A leucine in a loop was the most distinctive residue of the site on this target, a Rieske domain-containing protein from Actinomycetota. In the starting design, a nanobody, both CDR3 and the framework closed around it.

Target sequence: MGGPGPGWIRLCDADILPGTTVEATLADEDLVVWRTAGGVPCVMDARCPHQWTHLAFEGVVDGEELLCLTHFWRFTTDGAGWKENADGRRDRKGDIGVRGCLEMDGTIWTRQPESQPDPSPDRSSDRSAGG

Starting nanobody: EVQLVESGGGLVQAGGSLRLFCAASGFTFSKYNMAWLRQAPGKRREWVAYINTRGIPGYADSVRDRFTISRDNAKNTVSLQMNSLKPEDTAIYFCAAQRAYIPAGSDSPEDKAHWGQGTQVTVSS

Folding the sequences together gives this model.
């Protein structure tokens, strides 16, 4: 019934504890749901892109980022991946998928994923539009 | 029904240590992430530490390197060792439990976070 409108799917109750990570599954996709230390909710793909680490188990919240414990990659809430070097400098790393996330009326909602942008769209399959 | 009962709070001088305990019952403990949160007078409840079902801990910046969370799945307990205590650590400390896996769209009461009543920690300067 309620909710934020078309294209949004109920994921879970909004009482995810601050600073924690929770495993969720939507259709066939593994997700991690977490809150930053400041309370901002985030829904991510569960697998770290580097070594396929499951971030619900091997990730920890560190301030406003999710830290993967395998090789210490960090992910911001928009999915950008970084690694902080010993001198404090950050190197850009691979990104992790982030879903739409909205907290409304005690519920965390996420969006059905649209087709991801593909630099080589399926038009190259030479489907005759001729028509 | 789910119960979380904290113990081990008390009065301690700055620089001292305390160990908090949380005894859990009424749920399958090994399937829950466990956490400690605290609330000082007039402040919002803030998280302190959590420990997931695989025993992996996470800590707030303000307590990292001073506090250690651990769990014992055989005894259904979580503990928080608090060292080098400061007056700003004064708060009511709450044990909390959250199911580590929630199927999307689930509306079960077991998906709700569970809380203990809290135990007072007071650190005198």
């Amino acid at each position: 019934m309620g909710g934020p409108g078309p294209g949004w799917i109920r994921l879970c109750d909004a009482d995810i504890l601050p600073g924690t990570t929770v495993e969720a599954t939507l259709a066939d996709e593994d997700l991690v749901v977490w809150r930053t230390a400041g309370g901002v909710p985030c829904v991510m793909d569960a697998r770290c892109p580097h070594q396929w680490t499951h971030l619900a188990f091997e990730g920890v919240v560190d301030g406003e980022e999710l830290l993967c414990l395998t090789h210490f990659w960090r992910f911001t809430t928009d999915g950008a991946g970084w690694k902080e070097n010993a001198d404090g400098r950050r190197d850009r790393k691979g990104d992790i998928g982030v879903r739409g996330c909205l907290e409304m009326d005690g519920t965390i909602w996420t969006r059905q994923p649209e087709s991801q942008p593909d630099p080589s769209p399926d038009r190259s399959s030479d489907r005759s539009a001729g028509g | 029904e789910v119960q979380l009962v904290e113990s081990g709070g008390g009065l301690v001088q700055a620089g001292g240590s305390l160990r908090l305990f949380c005894a859990a019952s009424g749920f399958t403990f090994s399937k829950y992430n466990m956490a400690w949160l605290r609330q000082a007078p007039g402040k919002r409840r803030e998280w302190v530490a959590y420990i997931n079902t695989r025993g992996i801990p996470g800590y707030a910046d303000s307590v990292r390197d001073r506090f250690t969370i651990s769990r014992d799945n055989a005894k259904n307990t979580v503990s928080l060792q608090m060292n080098s205590l400061k007056p700003e650590d004064t708060a009511i400390y709450f044990c909390a439990a959250q199911r580590a896996y929630i199927p999307a769209g689930s509306d079960s009461p077991e998906d709700k976070a569970h809380w203990g009543q809290g135990t007072q920690v007071t650190v005198s300067s």

All structures and outcomes here came from a structural model, so they are plausible predictions that no experiment has checked. Numbering is sequential along each chain rather than by an antibody scheme.

That leucine, target Leu17, lay against binder Ala96, Gln98, Ala113 and Trp115. CDR3 paired its backbone with the target strand at Glu23 and Thr25, and formed salt bridges with target Arg10 and Asp13. CDR2 reached target Gly19, Thr20 and Phe57. Each variant was made by mutating the binder of the best design so far.

Tyr50 to Trp, with Ala100 to Phe, lowered predicted affinity. Tyr50 had rested on target Gly19 and Thr20, whereas the tryptophan lay against Pro18 and Ala37. The backbone hydrogen bond from position 100 moved from target Glu23 to Thr21, and the whole pose shifted. The added bulk may have pushed the binder out of register, though either mutation could have been responsible.

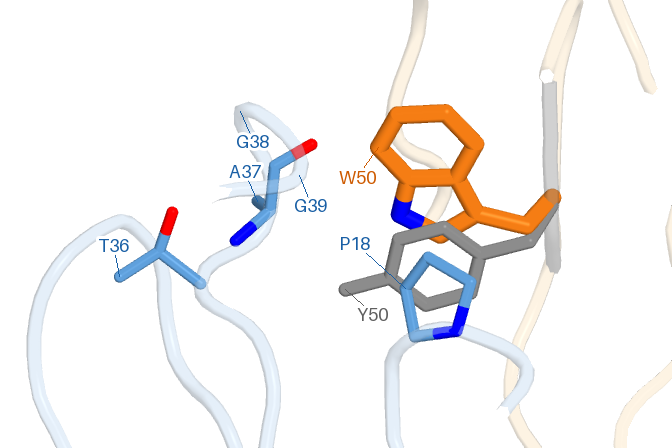
Tyr50 to Trp near target Pro18 and Ala37, with the old binder laid onto the new pose, the old side chain gray, the new one orange and target residues blue. In every panel, a dashed line is a polar contact in that particular model; the text follows the consensus of the predictions, so the two can differ.

Ile102 to Tyr and Pro103 to Val increased predicted affinity, and both were carried forward. The tyrosine kept the isoleucine's contact with target Val22 and its backbone bond to Glu23, adding packing against Cys12 and a backbone bond to Thr25. Position 103 only grazed the target before and after. Fuller strand pairing may have outweighed the backbone bonds lost at binder Gly105 and Ser106. Valine generally suits a strand better than proline, so the credit need not belong to the tyrosine.

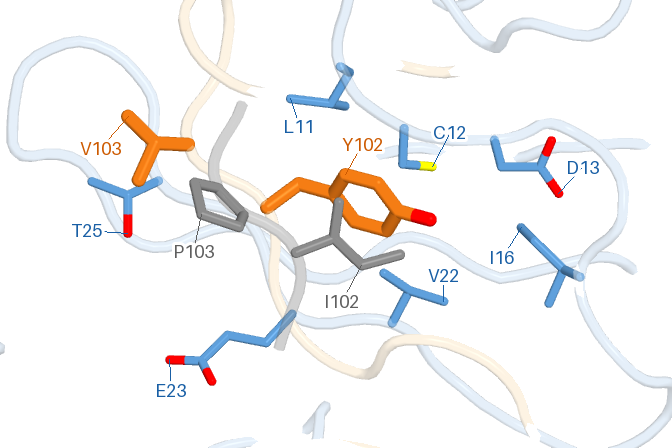
Ile102 to Tyr and Pro103 to Val, with target Cys12, Val22, Glu23 and Thr25.

With Pro109 to Ala and Lys112 to Phe, predicted affinity was far lower. Pro109 had leaned on target Arg10 and Thr107, and Lys112 had formed the salt bridge with Asp13. The variant could not be placed reliably, so its contacts were unknown, but phenylalanine cannot supply the charge that complemented the aspartate.

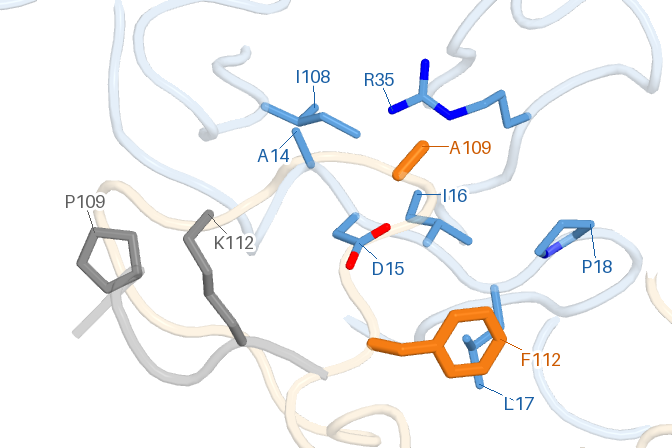
Pro109 to Ala and Lys112 to Phe, laid onto the earlier design's pose, near target Asp15, Ile16 and Leu17.

Ala104 to Val plus Gly105 to Asn decreased predicted affinity sharply. Ala104 had nestled against target Leu11 and Leu26 while bonding to the backbone of Thr25, and Gly105 had bonded to the backbone of Arg10. No dependable pose emerged. This stretch probably ran too close to the target to accept larger side chains.

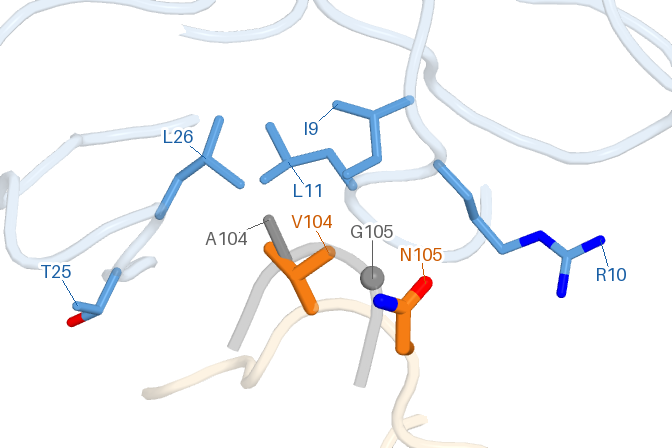
Ala104 to Val and Gly105 to Asn beside target Arg10, Leu11, Thr25 and Leu26.

The variant combining Gln98 to Leu with Tyr102 to Asn was far inferior by the score. Gln98 had hydrogen-bonded to the backbone of target Asp15 and Leu17, which a leucine side chain cannot do. Tyr102 had covered target Cys12 and Val22, a nonpolar patch ill suited to asparagine. Either loss might explain why the binder's placement became uncertain.

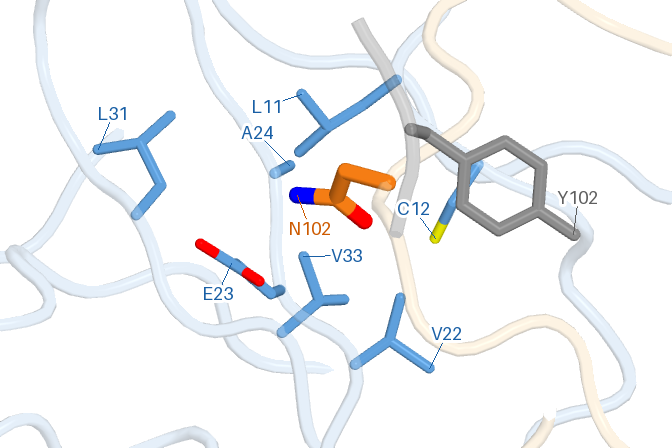
Tyr102 to Asn, laid onto the earlier design's pose, with target Cys12, Val22 and Ala24.

Predicted affinity also fell steeply with Ala35 to Asp and Arg99 to Ser. The original residues had only brushed target Leu17 and Val22, respectively, and the variant had no trustworthy pose, so the contacts explained little. Burying a carboxylate near the target's leucine was one possible cost.

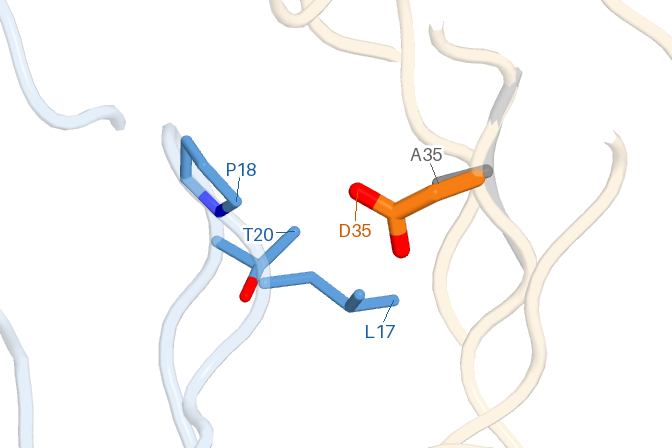
Ala35 to Asp, laid onto the earlier design's pose, near target Leu17, Pro18 and Thr20.

Tyr50 to Asn together with Tyr101 to Asp gave much lower predicted affinity. Tyr50 had covered target Gly19 and Thr20 and bonded to the backbone of Gly59. Tyr101 had lain along target Glu23, Ala24 and Thr25, with a hydrogen bond to the threonine. The model settled on no clear arrangement. Both rings were gone, and an aspartate beside Glu23 may have added repulsion.

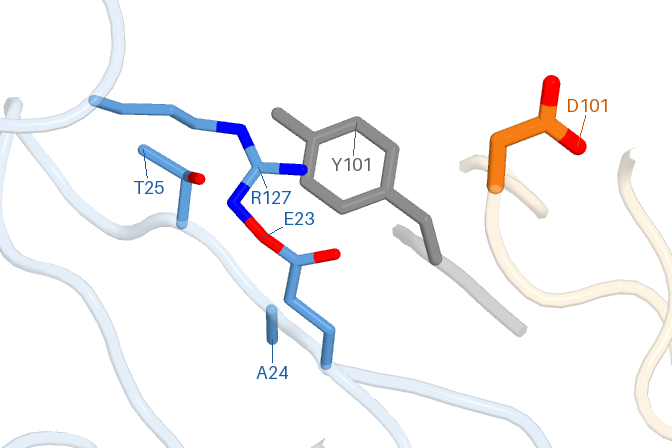
Tyr101 to Asp, laid onto the earlier design's pose, beside target Glu23, Ala24 and Thr25.

Tyr102 to Ile and Pro109 to Tyr left predicted affinity about the same, and neither was kept. The isoleucine preserved the backbone pairing and touched target Leu11 and Ala24 as well as Cys12 and Val22. Position 109 lost steady contact with the target, while binder Asp111 gained a salt bridge with target Arg10. Gains and losses may have cancelled, but position 102 apparently did not need a ring.

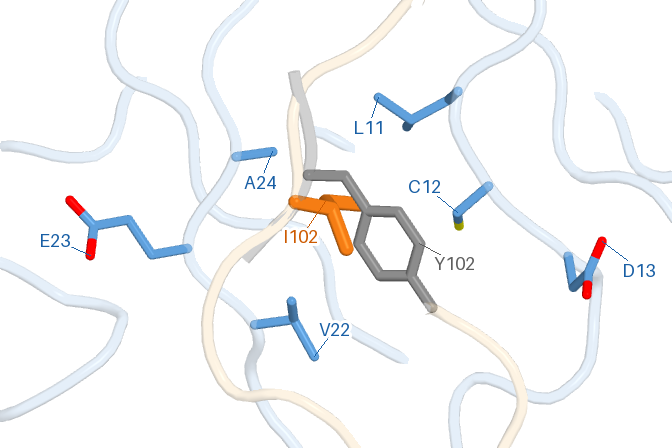
Tyr102 to Ile among target Leu11, Cys12, Val22 and Ala24.

Ala100 to Gly with Tyr101 to Val was much inferior by the score. The glycine retained the backbone bond to target Glu23. The valine, however, reached only Glu23, giving up the tyrosine's packing on Ala24 and Thr25 and its hydrogen bond. That loss seemed the likelier cause, although glycine may also have loosened the loop.

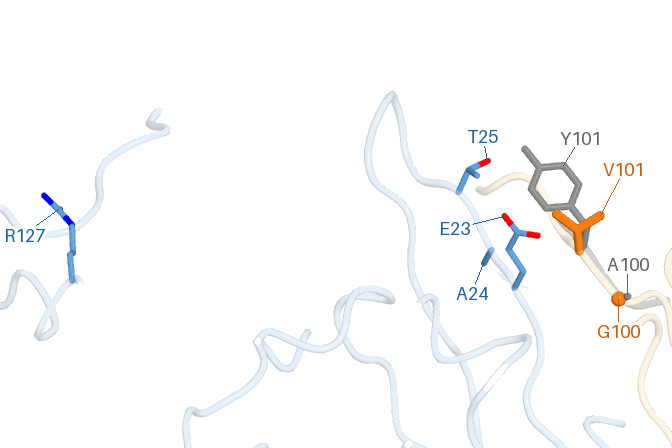
Tyr101 to Val and Ala100 to Gly along target Glu23, Ala24 and Thr25.

Tyr101 to Gln and Lys112 to Arg brought a large decrease in predicted affinity. The glutamine likewise kept only the contact with target Glu23, and the arginine scarcely reached Asp13, leaving no salt bridge. Binder Gln98 also traded its hydrogen bond to target Asp15 for one to Thr20. Either mutation could have carried the penalty.

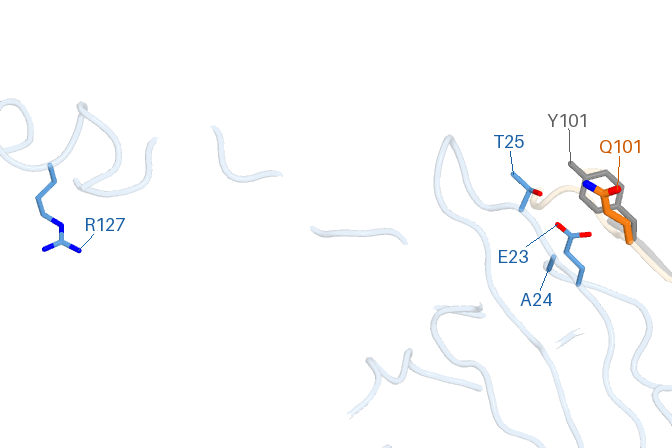
Tyr101 to Gln next to target Glu23, Ala24 and Thr25.

Tyr50 to Met and Tyr102 to Met brought a large increase in predicted affinity, making this the best design so far. Met102 held the backbone pairing and extended the packing from target Cys12 and Val22 to Ala24 and Val33. A flexible nonpolar chain plausibly fitted this patch better than a rigid ring. Met50 kept only the contact with target Thr20, but binder Arg54 gained a salt bridge with target Glu58, and binder Trp47 and Ile56 met target Ala37 and Leu69, respectively. The methionines' contributions could not be separated.

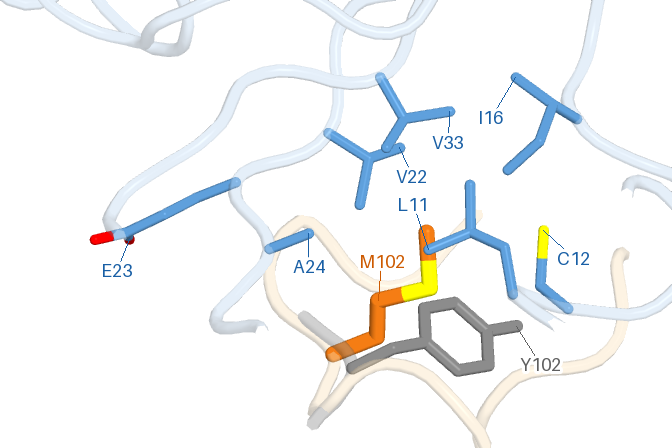
Tyr102 to Met among target Cys12, Val22, Ala24 and Val33.

Ala96 to Thr plus Asp111 to Pro made no appreciable difference by the score and was not retained. Threonine sat against target Leu17 as alanine had. Asp111 had hardly met the target, whereas the proline contacted Cys12, Ile16 and Val22. Binder Met102 lost its packing on target Val22, however, and binder Tyr101 its packing on Thr25, so the new contacts may simply have replaced old ones.

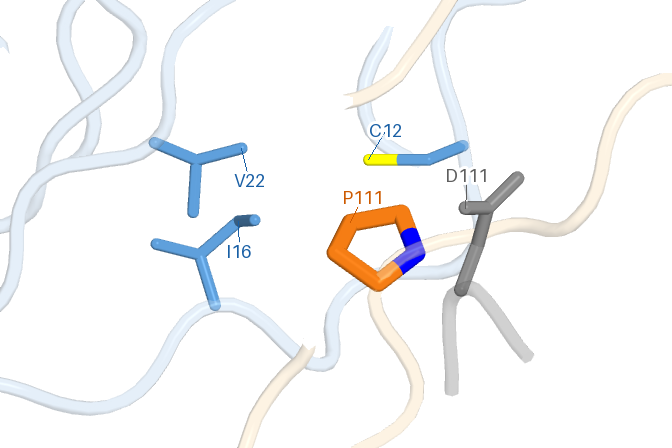
Asp111 to Pro with target Cys12, Ile16 and Val22.

Predicted affinity was essentially unchanged by Arg54 to Met and Pro57 to Val, which were also left behind. The methionine still lay against target Phe57 but lacked the salt bridge to Glu58, and binder position 57 remained at the fringe of target Val60. That salt bridge therefore appeared to contribute little.

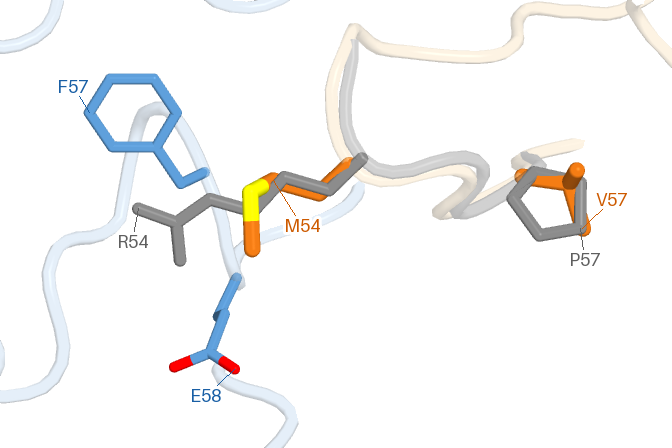
Arg54 to Met and Pro57 to Val near target Phe57 and Glu58.

Tyr101 to His, paired with Ser106 to Phe, decreased predicted affinity. The histidine left target Glu23 and Thr25 and lay against Phe57 instead. Position 106 lost its backbone hydrogen bond to target Arg10, as did binder Gly105, and the new phenylalanine found no lasting partner. The hold of CDR3 seemed to loosen at both places.

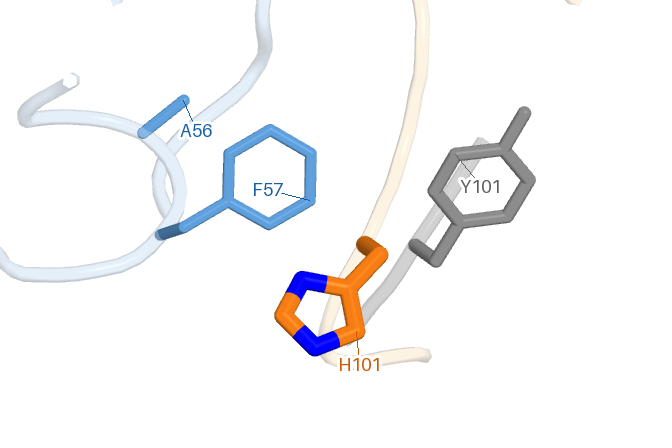
Tyr101 to His, with the old binder laid onto the new pose, near target Ala56 and Phe57.

For Asn33 to Gln with Tyr101 to Asn, predicted affinity was far lower. The glutamine preserved the hydrogen bond to the backbone of target Thr21 and added contact with Thr20. Asn101 touched target Glu23 but neither packed against nor bonded to Thr25, which made it the stronger suspect.

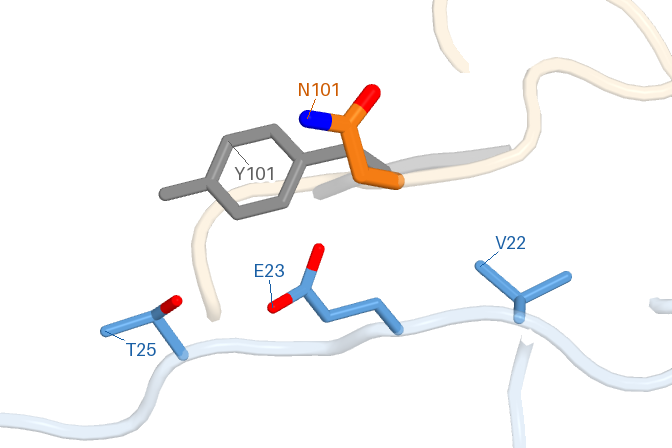
Tyr101 to Asn beside target Val22, Glu23 and Thr25.

Gly58 to Trp and Ala104 to Trp produced a variant far inferior by the score. Gly58 had only skimmed target Val60, while Ala104 had sat against Leu26 and paired with the backbone of Thr25. The binder could no longer be positioned with confidence. Crowding at 104 would fit both this result and the earlier valine, though neither was tested alone.

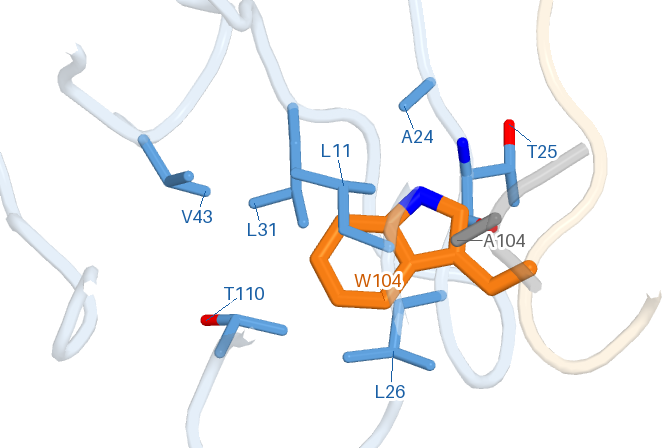
Ala104 to Trp among target Leu11, Ala24, Thr25 and Leu26.

With Ala96 to Val and Tyr101 to Arg, predicted affinity was lower. The valine stayed against target Leu17. The arginine kept the hydrogen bond to target Thr25 and added a salt bridge with Glu23, yet lost the ring's packing on Thr25. Charge pairing may not have made up for that flat surface, although binder Gly105 also lost its bond to target Arg10, and binder Ala113 its contact with Leu17.

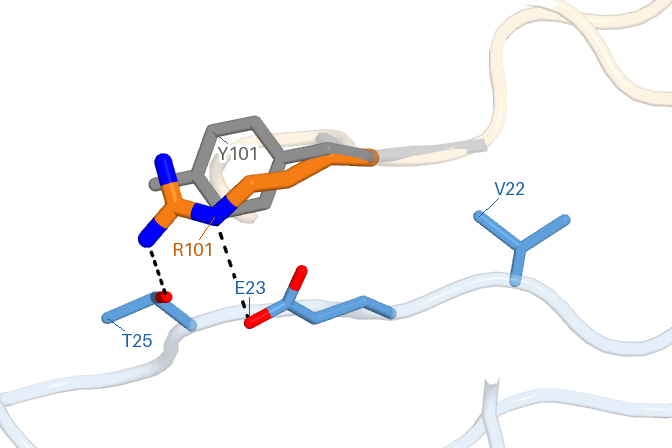
Tyr101 to Arg alongside target Val22, Glu23 and Thr25.

Ser106 to Gln and Lys112 to Arg left predicted affinity roughly level and were not adopted. Position 106 still bonded to target Arg10 through its backbone, and this time the arginine preserved the salt bridge with Asp13. This hinted that Gln101 had been the costly partner of the earlier Arg112, although the surrounding design differed.

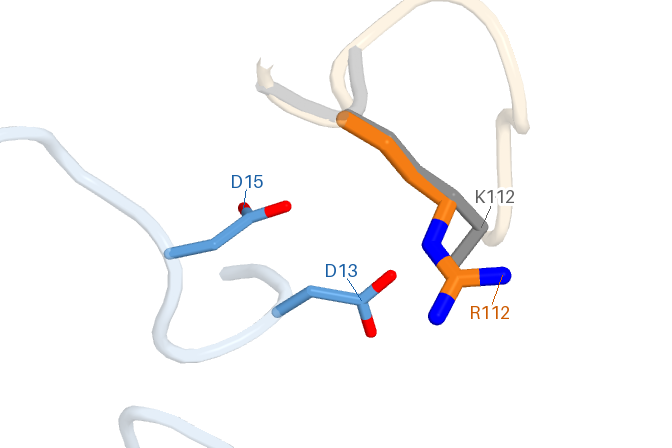
Lys112 to Arg near target Asp13 and Asp15.

The best design overall carried Tyr50 to Met, Ile102 to Met and Pro103 to Val. Its predicted affinity was far higher than that of the starting design, and its interface was modelled with confidence.

Final nanobody: EVQLVESGGGLVQAGGSLRLFCAASGFTFSKYNMAWLRQAPGKRREWVAMINTRGIPGYADSVRDRFTISRDNAKNTVSLQMNSLKPEDTAIYFCAAQRAYMVAGSDSPEDKAHWGQGTQVTVSS

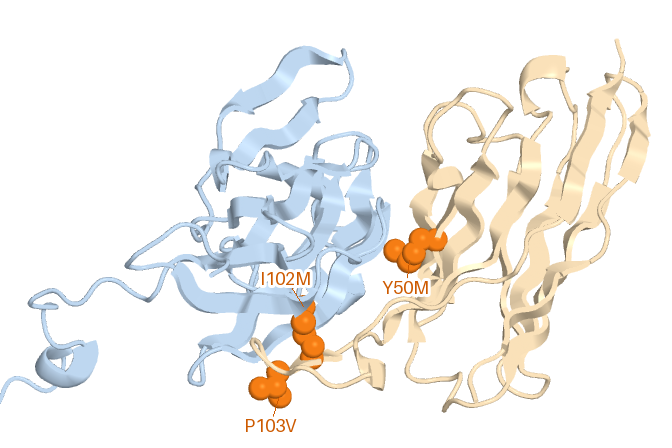
The whole final complex, with the target pale blue, the binder pale orange and the side chains that differ from the start as orange spheres.

Against this target, the predictions favored a CDR3 whose backbone paired with target Glu23 and Thr25 through binder positions 100, 102 and 104. Tyrosine was preferred at 101, where it both covered and hydrogen-bonded to the target's threonine; every replacement fared worse, though each came with another mutation. Position 102 suited a nonpolar side chain reaching target Cys12, Val22, Ala24 and Val33, and the best combination had methionine there, valine at 103 and methionine at 50. Around target Leu17, the favored designs kept the hydrogen-bonding Gln98 and the packing of Ala96, Ala113 and Trp115. They also kept alanine at 100 and 104, glycine at 105 and a positive residue at 112 facing target Asp13.

Binder positions 54, 57, 96 and 111 tolerated the changes in the neutral variants without predicted gain. As far as paired mutations could show, the predictions argued against bulk at 100, 104 and 105, against short polar side chains at 101 and 102, and against negative charge near target Leu17 or Glu23.